How does a binder hold on to a surface that mixes long, positively charged side chains with small patches of hydrocarbon? That is the problem posed by this site on small ribosomal subunit protein bS20 from the Patescibacteria group, where arginines and lysines lie among leucines on helices and an adjoining loop. All structures and binding effects described here are computed, and none has been measured.

Target sequence: MPITKSAKKALRQNKRRRQRNLRQLNAMREIIKKIRKLVDENKKAAEGEPRQGREEALKLLPQAYKVIDKTAKIGVIKRNNAARKKSRLTKLISRGSSETAPKQS

Starting nanobody (VHH): QVQLVESGGGLVQPGGSLRLSCAASGSSETFNLMGWYRQAPGEQRESVASMTSDLDPDYADSVKGRFTISRDNAKNTVALQMNSLKPEDTAVYYCHAFNVRDGRLDQYWGQGTQVTVSS

In silico complex, binder last:
């Protein structure tokens, strides 16, 4: 049985949507993984050594929020899931010692 | 301008209790995170407890079961109930908050409040 033009178009659109969704999901997983790695490096620093990984993870946090929110916006994850991912990531970065000066401009 | 103001520090005997409070002024927005750090003389400032805006707490291992963090998002306040205090808890305690907004991270610190646990 031949496939109609409308059915072929639908199949192409579904494939593109799936590929876009996988790319977005992977981007989210990669930035979360990078931040977790930086936090793990911070935890392994010897006592008294500078803890640089937390500072670098903090610099990535705005980008991570943006990626997580976009992943929810396009429907790959639910909004509640996005909120929990941001919350857990934020708490993870906030653990441990900080040598940073507190002052903002 | 955002300002964090701590209160509730003091001198107590071992086994005693204190309640720290922190109020944020200059912003009506709910912070992504509010929490407490402490710093003893000659030591790095370390996290004690934190709470995200969804009211999910996190604690340092050294204070679990003794300290309780709570937060009021509408008033932009965070509190730390400290029970079973030990001399090792002696430190300046700092309120901390941060937000992520518009691709930017803004962090805020209070001036600190002294907590001294001594017989």
């Amino acid at each position: 049985m031949p496939i109609t033009k409308s059915a072929k178009k639908a199949l192409r659109q579904n494939k593109r949507r799936r590929q876009r969704n996988l790319r977005q999901l992977n981007a989210m997983r990669e930035i979360i993984k990078k931040i977790r790695k930086l936090v793990d490096e911070n935890k392994k620093a010897a006592e008294g050594e500078p803890r640089q990984g937390r500072e670098e993870a903090l610099k990535l946090l705005p980008q991570a929020y943006k990626v997580i929110d976009k992943t929810a916006k396009i429907g790959v994850i639910k909004r509640n899931n996005a909120a929990r991912k941001k919350s857990r990531l934020t708490k993870l970065i906030s653990r441990g010692s900080s040598e940073t000066a507190p002052k903002q401009s | 301008q955002v300002q964090l103001v701590e209160s509730g520090g003091g001198l107590v005997q071992p086994g005693g209790s204190l309640r720290l409070s922190c109020a944020a002024s200059g912003s009506s927005e709910t912070f992504n995170l509010m929490g407490w750090y402490r710093q003893a003389p000659g030591e790095q400032r370390e996290s004690v407890a934190s709470m995200t805006s969804d009211l999910d707490p996190d604690y340092a291992d050294s204070v679990k079961g003794r300290f309780t963090i709570s937060r009021d998002n509408a008033k932009n306040t965070v509190a730390l109930q400290m029970n079973s205090l030990k001399p090792e808890d002696t430190a300046v305690y700092y309120c901390h908050a941060f937000n992520v907004r518009d691709g930017r991270l803004d962090q805020y610190w209070g001036q600190g409040t002294q907590v001294t646990v001594s017989s």

Residues are numbered sequentially along each chain, without an antibody numbering scheme. At the outset, the nanobody's CDR2 faces target Ser87, Lys91 and Arg95, its CDR3 covers target Leu61, Pro62 and Tyr65, and its framework follows the target's loop. Each mutant is compared with the parent, the best design up to that point.

## Two CDR3 side chains

R104T+Y108E is expected to reduce affinity. Binder Arg104 only grazes target Pro62, as does threonine, while Glu108 gives up the tyrosine's faint touch on target Gln104. Nearby, binder Leu105 loses its packing against target Leu61, which may matter more than either direct contact. The parent stays.

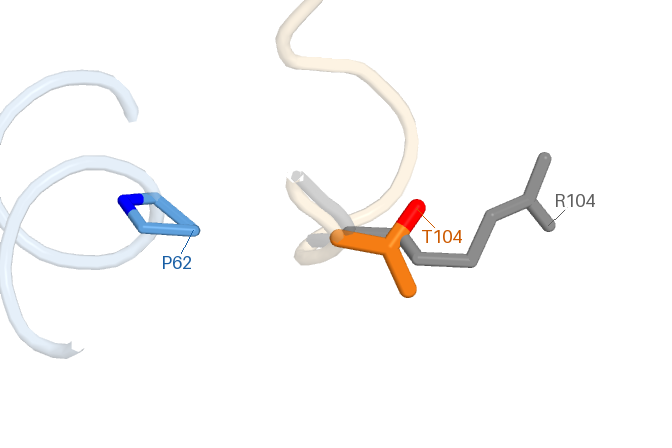
R104T beside target Pro62, with the old side chain in gray, the new one in orange and target residues in blue. Each close-up shows one of several predicted models, with close polar atoms joined by dashes; the description keeps to bonds found in a majority of the models.

## Proline in CDR2, valine in CDR3

The predicted effect of T52P+N99V is positive. Binder Thr52 hydrogen-bonds to target Ser87 and rests against Ser87, Thr90 and Lys91; proline keeps only the Lys91 contact. Position 99 has no steady partner before or after, and binder Leu33 slips off target Lys91. These contacts do not explain the gain, though proline might stiffen CDR2. Both replacements enter the parent.

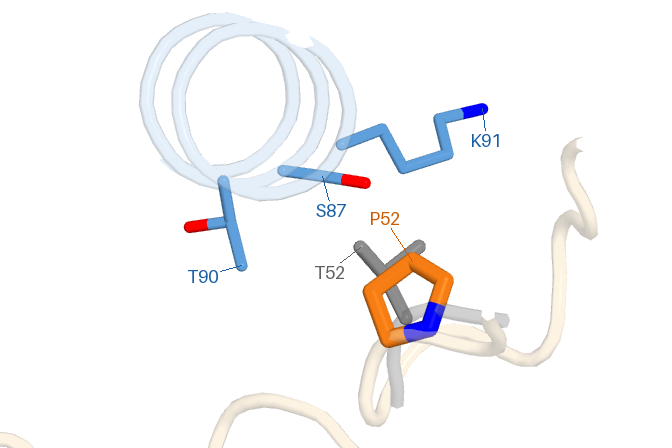
T52P with target Ser87, Thr90 and Lys91.

## Serine at 103

G103S leaves predicted affinity essentially unchanged. Either residue at this CDR3 position just brushes target Pro62. Binder Asp102 gains a salt bridge and backbone hydrogen bond to target Lys66, while binder Asp56 loses its backbone bond to target Lys91, so the changes may cancel. Glycine stays.

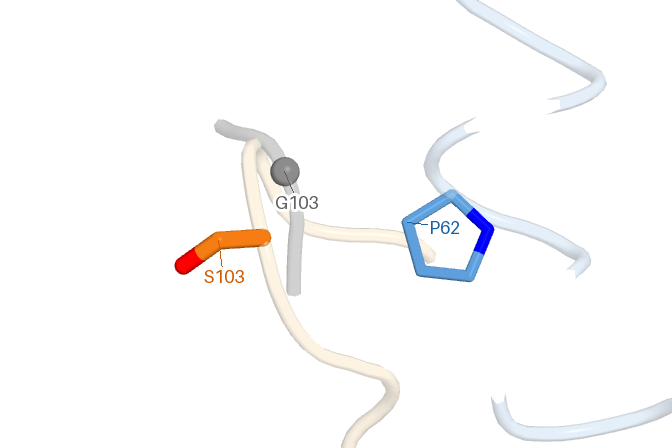
G103S next to target Pro62.

## Glycine at 57

P57G is expected to be a weaker binder. This CDR2 position hardly reaches target Lys91 with either residue, but its surroundings shift. Binder Leu55 settles against target Ser87 and Arg88, while binder Asp56 loses its salt bridge to Lys91 and binder Tyr37 its hydrogen bond to the target's Ser94 backbone. Proline restricts the backbone and probably helps position its neighbors; it is retained.

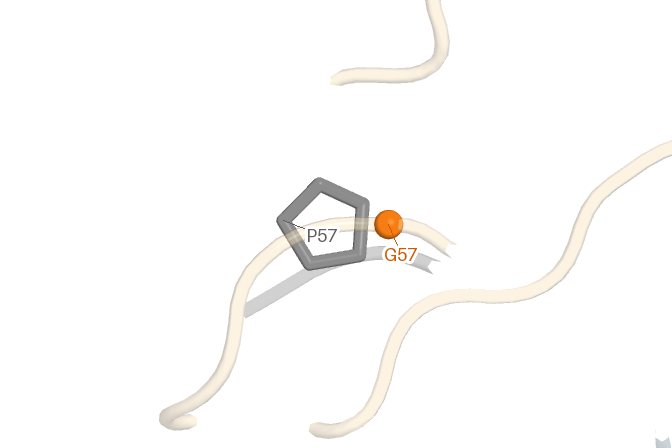
P57G, with no target residue near enough to draw.

## A charge in CDR1

L33D brings a large predicted loss. Binder Leu33 lies against target Thr90, whereas the aspartate mutant cannot be placed reliably on the target. A likely reason is that a short carboxylate, costly to remove from water, substitutes poorly for leucine's hydrocarbon, even near basic residues. Leucine stays.

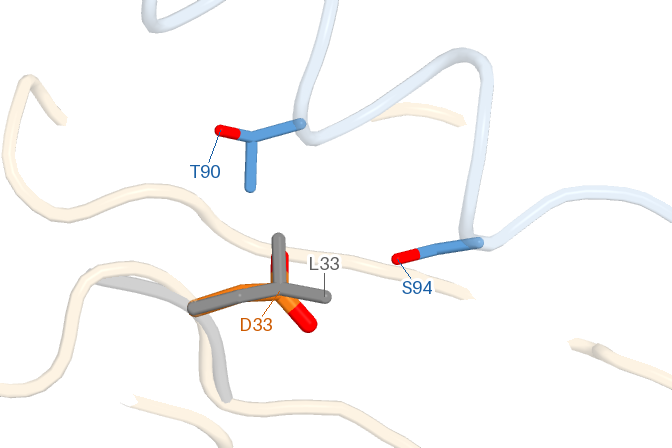
L33D laid onto the parent's pose, with target Thr90 and Ser94.

## Threonine at 52, aspartate at 107

For P52T+Q107D, the predicted effect is negative. Binder Thr52 recovers its hydrogen bond to target Ser87 and its broader packing. In CDR3, Asp107 trades glutamine's marginal contacts with target Glu55 and Leu58 for a salt bridge to target Lys103. Binder Asp56, however, loses its backbone bond to target Lys91. Added polar contacts evidently do not guarantee a gain, and neither replacement is kept.

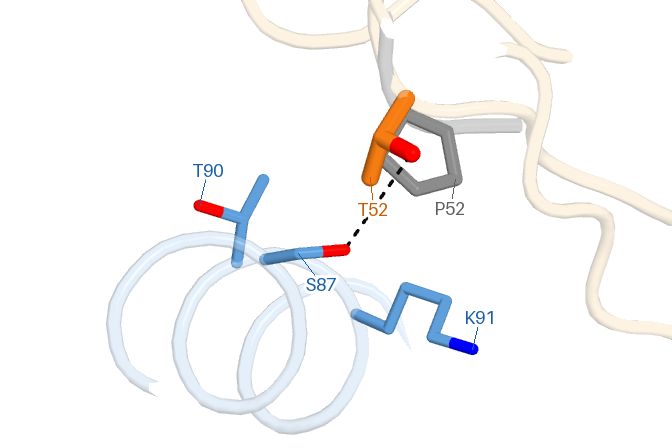
P52T with target Ser87, Thr90 and Lys91.

## Serine at 56, isoleucine at 98

D56S+F98I is expected to enhance affinity. In CDR2, serine exchanges the salt bridge to target Lys91 for hydrogen bonds to Ser87 and Lys91, preserving the backbone bond. In CDR3, phenylalanine's packing against target Leu61 and Thr90 gives way to isoleucine's light contact with Leu58, Thr90 and Ser94. A small hydroxyl may fit this polar spot better, but the two effects cannot be separated. Both replacements are carried forward.

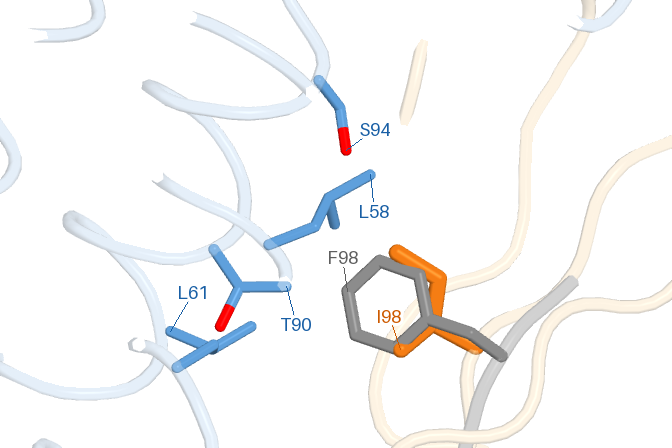
F98I among target Leu58, Leu61, Thr90 and Ser94.

## Glutamate at 58, isoleucine at 104

D58E+R104I is expected to be a much weaker binder. Like aspartate, binder Glu58 lies along target Lys91 and Arg95 and pairs with Arg95; position 104 still only skims target Pro62. Binder Asn32 and Leu55 gain packing against target Tyr65 and Ser87, respectively, but binder Ser56 loses its side-chain hydrogen bonds. The longer acid may disturb CDR2, although it is not tested alone. The parent is unchanged.

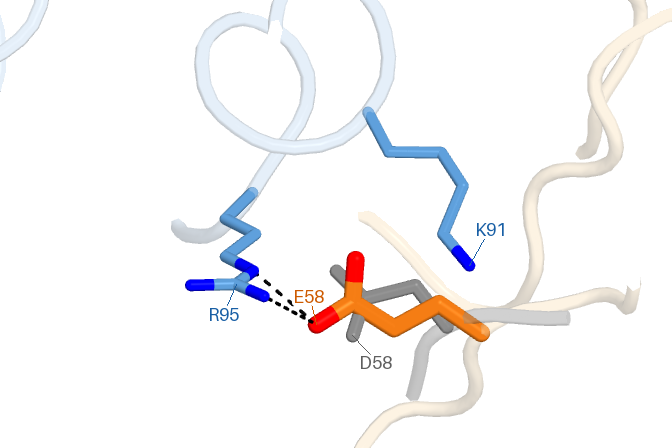
D58E with target Lys91 and Arg95.

## Glutamine at 52

The predicted effect of P52Q is strongly negative. In this parent, binder Pro52 nestles against target Ser87 and Lys91; with glutamine, no dependable binding arrangement emerges. A long, flexible side chain may be hard to accommodate so close to the helix. Proline remains.

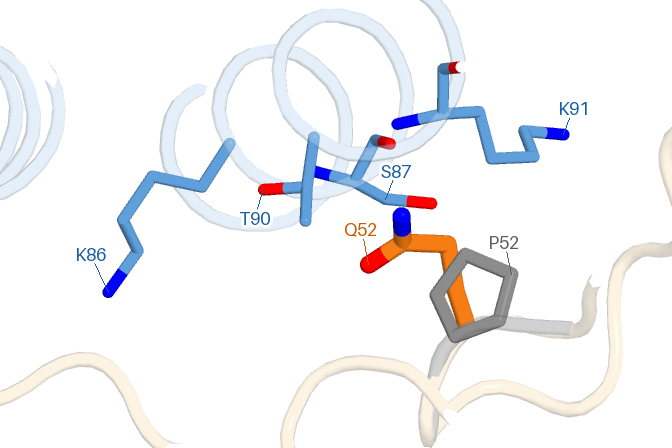
P52Q laid onto the parent's pose, with target Lys86, Ser87, Thr90 and Lys91.

## Glutamate at 107

Q107E yields a predicted gain. Binder Gln107 sits at the fringe of target Arg54 and Leu58, and glutamate, almost the same shape but charged, forms a salt bridge with Arg54. This lone replacement points to charge pairing as the cause. The shorter Asp107, tried in an earlier parent, paired with target Lys103 instead, so reach may matter too. Glu107 joins the parent.

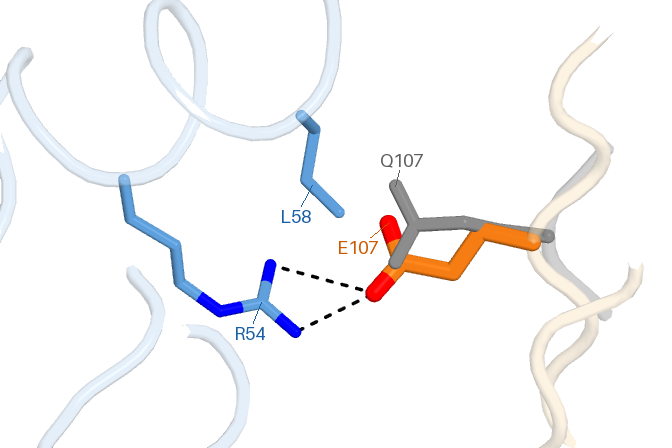
Q107E with target Arg54 and Leu58.

## Aromatics at 33 and 58

L33W+D58Y is expected to reduce affinity sharply. The nanobody binds in a different orientation: its Trp33 touches target Leu58, Leu61, Thr90, Ile93 and Ser94, where leucine touched Thr90, Lys91 and Ser94. Binder Tyr58 has no steady partner, so the salt bridge to target Arg95 is gone. Either bulk or lost charge could be responsible, and both replacements are dropped.

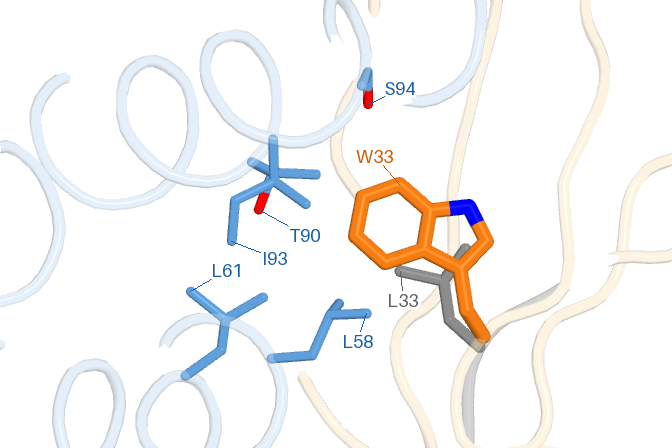
L33W with target Leu58, Leu61, Thr90, Ile93 and Ser94, the parent laid onto the new pose.

## Two rings in CDR1

With N32W+L33H comes a large predicted loss. In the parent, binder Asn32 is only just in contact with target Tyr65, and binder Leu33 covers target Thr90, Lys91 and Ser94. The mutant's placement is too uncertain to read contacts. Tryptophan may contribute, but the result fits a preference for an aliphatic side chain at 33. The parent stands.

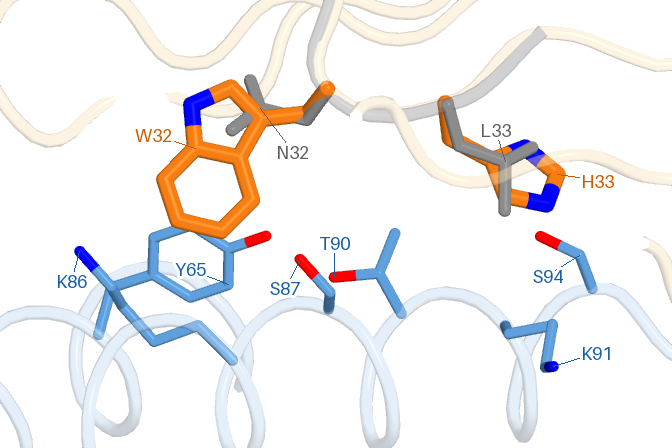
N32W+L33H laid onto the parent's pose, with target Tyr65, Lys86, Ser87, Thr90, Lys91 and Ser94.

## Proline at 100, alanine at 105

V100P+L105A has a strongly negative predicted effect. Binder Val100 and Leu105 together cover the target's hydrophobic patch of Leu58, Leu61, Pro62 and Tyr65, and the mutant finds no convincing fit. Alanine removes much of that cover and proline may bend CDR3; their shares are unknown. Neither is adopted.

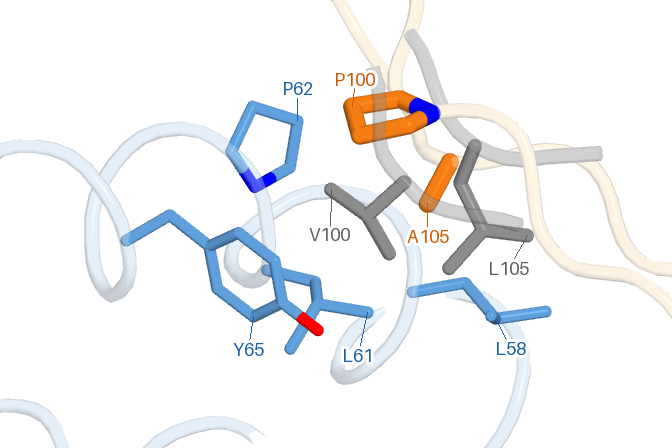
V100P+L105A with target Leu58, Leu61, Pro62 and Tyr65.

## Glutamate at 52

P52E is expected to be a far weaker binder. Glutamate keeps proline's packing against target Ser87 and Lys91, adding a hydrogen bond to the former and a salt bridge to the latter. Yet binder Ser47 and Asp54 lose their hydrogen bonds to target Ser94 and Ser87, respectively. As with glutamine, a long side chain seems to unsettle the surrounding fit. Proline is kept.

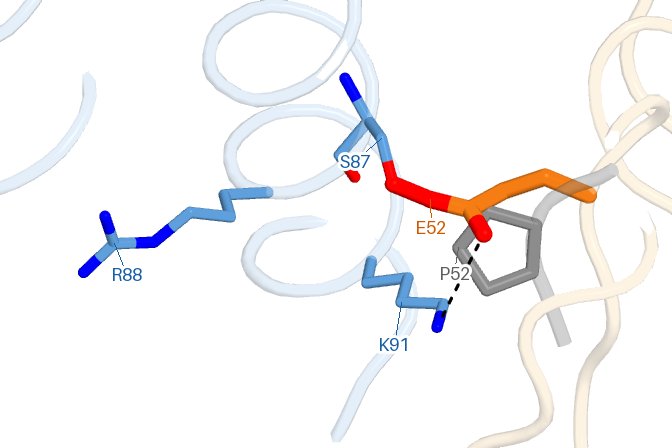
P52E with target Ser87, Arg88 and Lys91.

## Glutamine at 58, threonine at 100

D58Q+V100T produces a large predicted loss, and no trustworthy complex is modelled. Glutamine removes the charge that binder Asp58 offers target Arg95, while threonine brings a hydroxyl to where binder Val100 meets target Leu61, Pro62 and Tyr65. Either mismatch could explain the result, and the parent is retained.

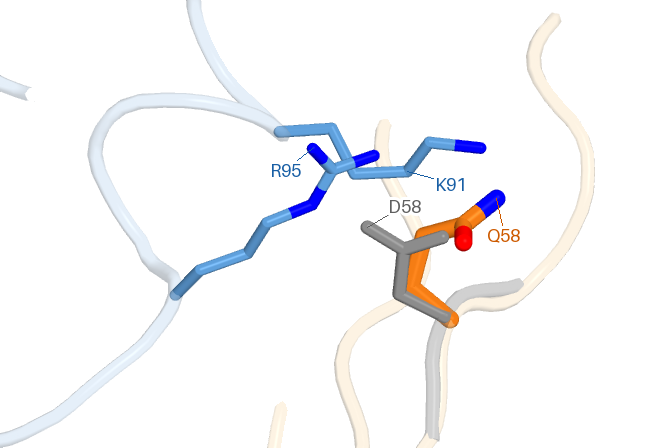
D58Q laid onto the parent's pose, with target Lys91 and Arg95.

## Valine at 104, serine at 106

The predicted effect of R104V+D106S is about neutral. Binder position 104 still grazes target Pro62, and neither residue at 106 engages the target steadily. These CDR3 side chains appear peripheral, suggesting that the earlier losses involving 104 owe more to the accompanying replacements. The parent stays.

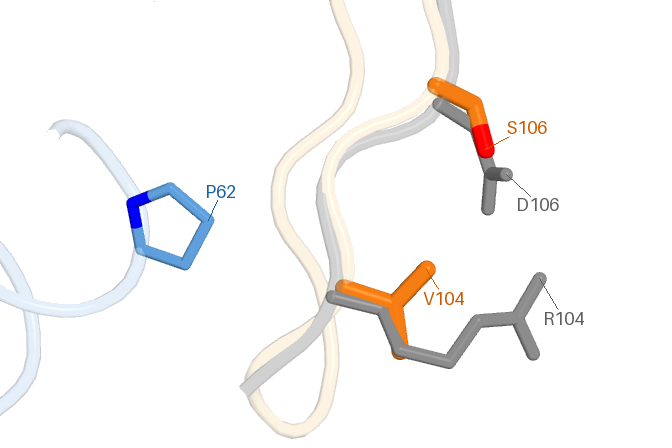
R104V+D106S near target Pro62.

## What the predictions favor

The best design carries T52P+D56S+F98I+N99V+Q107E. It is expected to be a much stronger binder than the starting nanobody, although its modelled interface is only moderately certain.

Final sequence: QVQLVESGGGLVQPGGSLRLSCAASGSSETFNLMGWYRQAPGEQRESVASMPSDLSPDYADSVKGRFTISRDNAKNTVALQMNSLKPEDTAVYYCHAIVVRDGRLDEYWGQGTQVTVSS

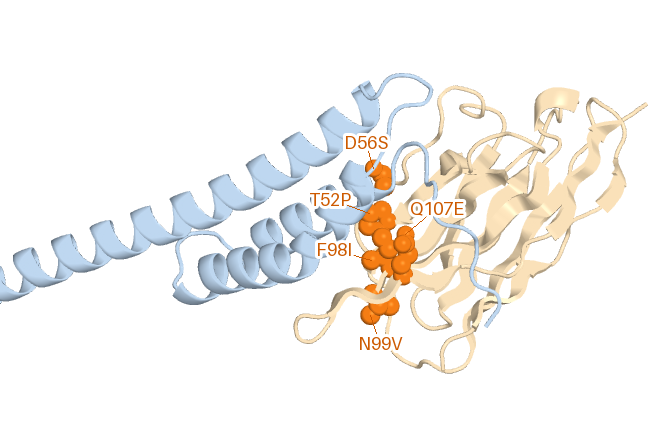
The whole final complex, with the target in pale blue, the binder in pale orange and side chains that differ from the start as orange spheres.

The predictions favor aliphatic cover on the helices: binder Leu33 against target Thr90, Lys91 and Ser94, and binder Val100 and Leu105 over the patch around target Leu61. They favor precisely placed acids, with binder Asp58 at target Arg95 and binder Glu107 at target Arg54. Near target Ser87 and Lys91, the preference is for a compact CDR2, with Pro52, Ser56 and Pro57, although the first two arrive only in paired replacements. Binder Tyr37, Arg45 and Ser47 hydrogen-bond to the target's backbone from Ser94 to Ser98; these framework residues are never varied, but their bonds look worth preserving.

On the binder, the predictions argue against long side chains at 52, glycine at 57 and aspartate at 33. Less cleanly, they discourage rings at 33, replacing Asp58, and thinning or polarizing the cover at 100 and 105. Even on this basic target, an added acid appears to help only where it reaches a partner without disturbing its neighbors.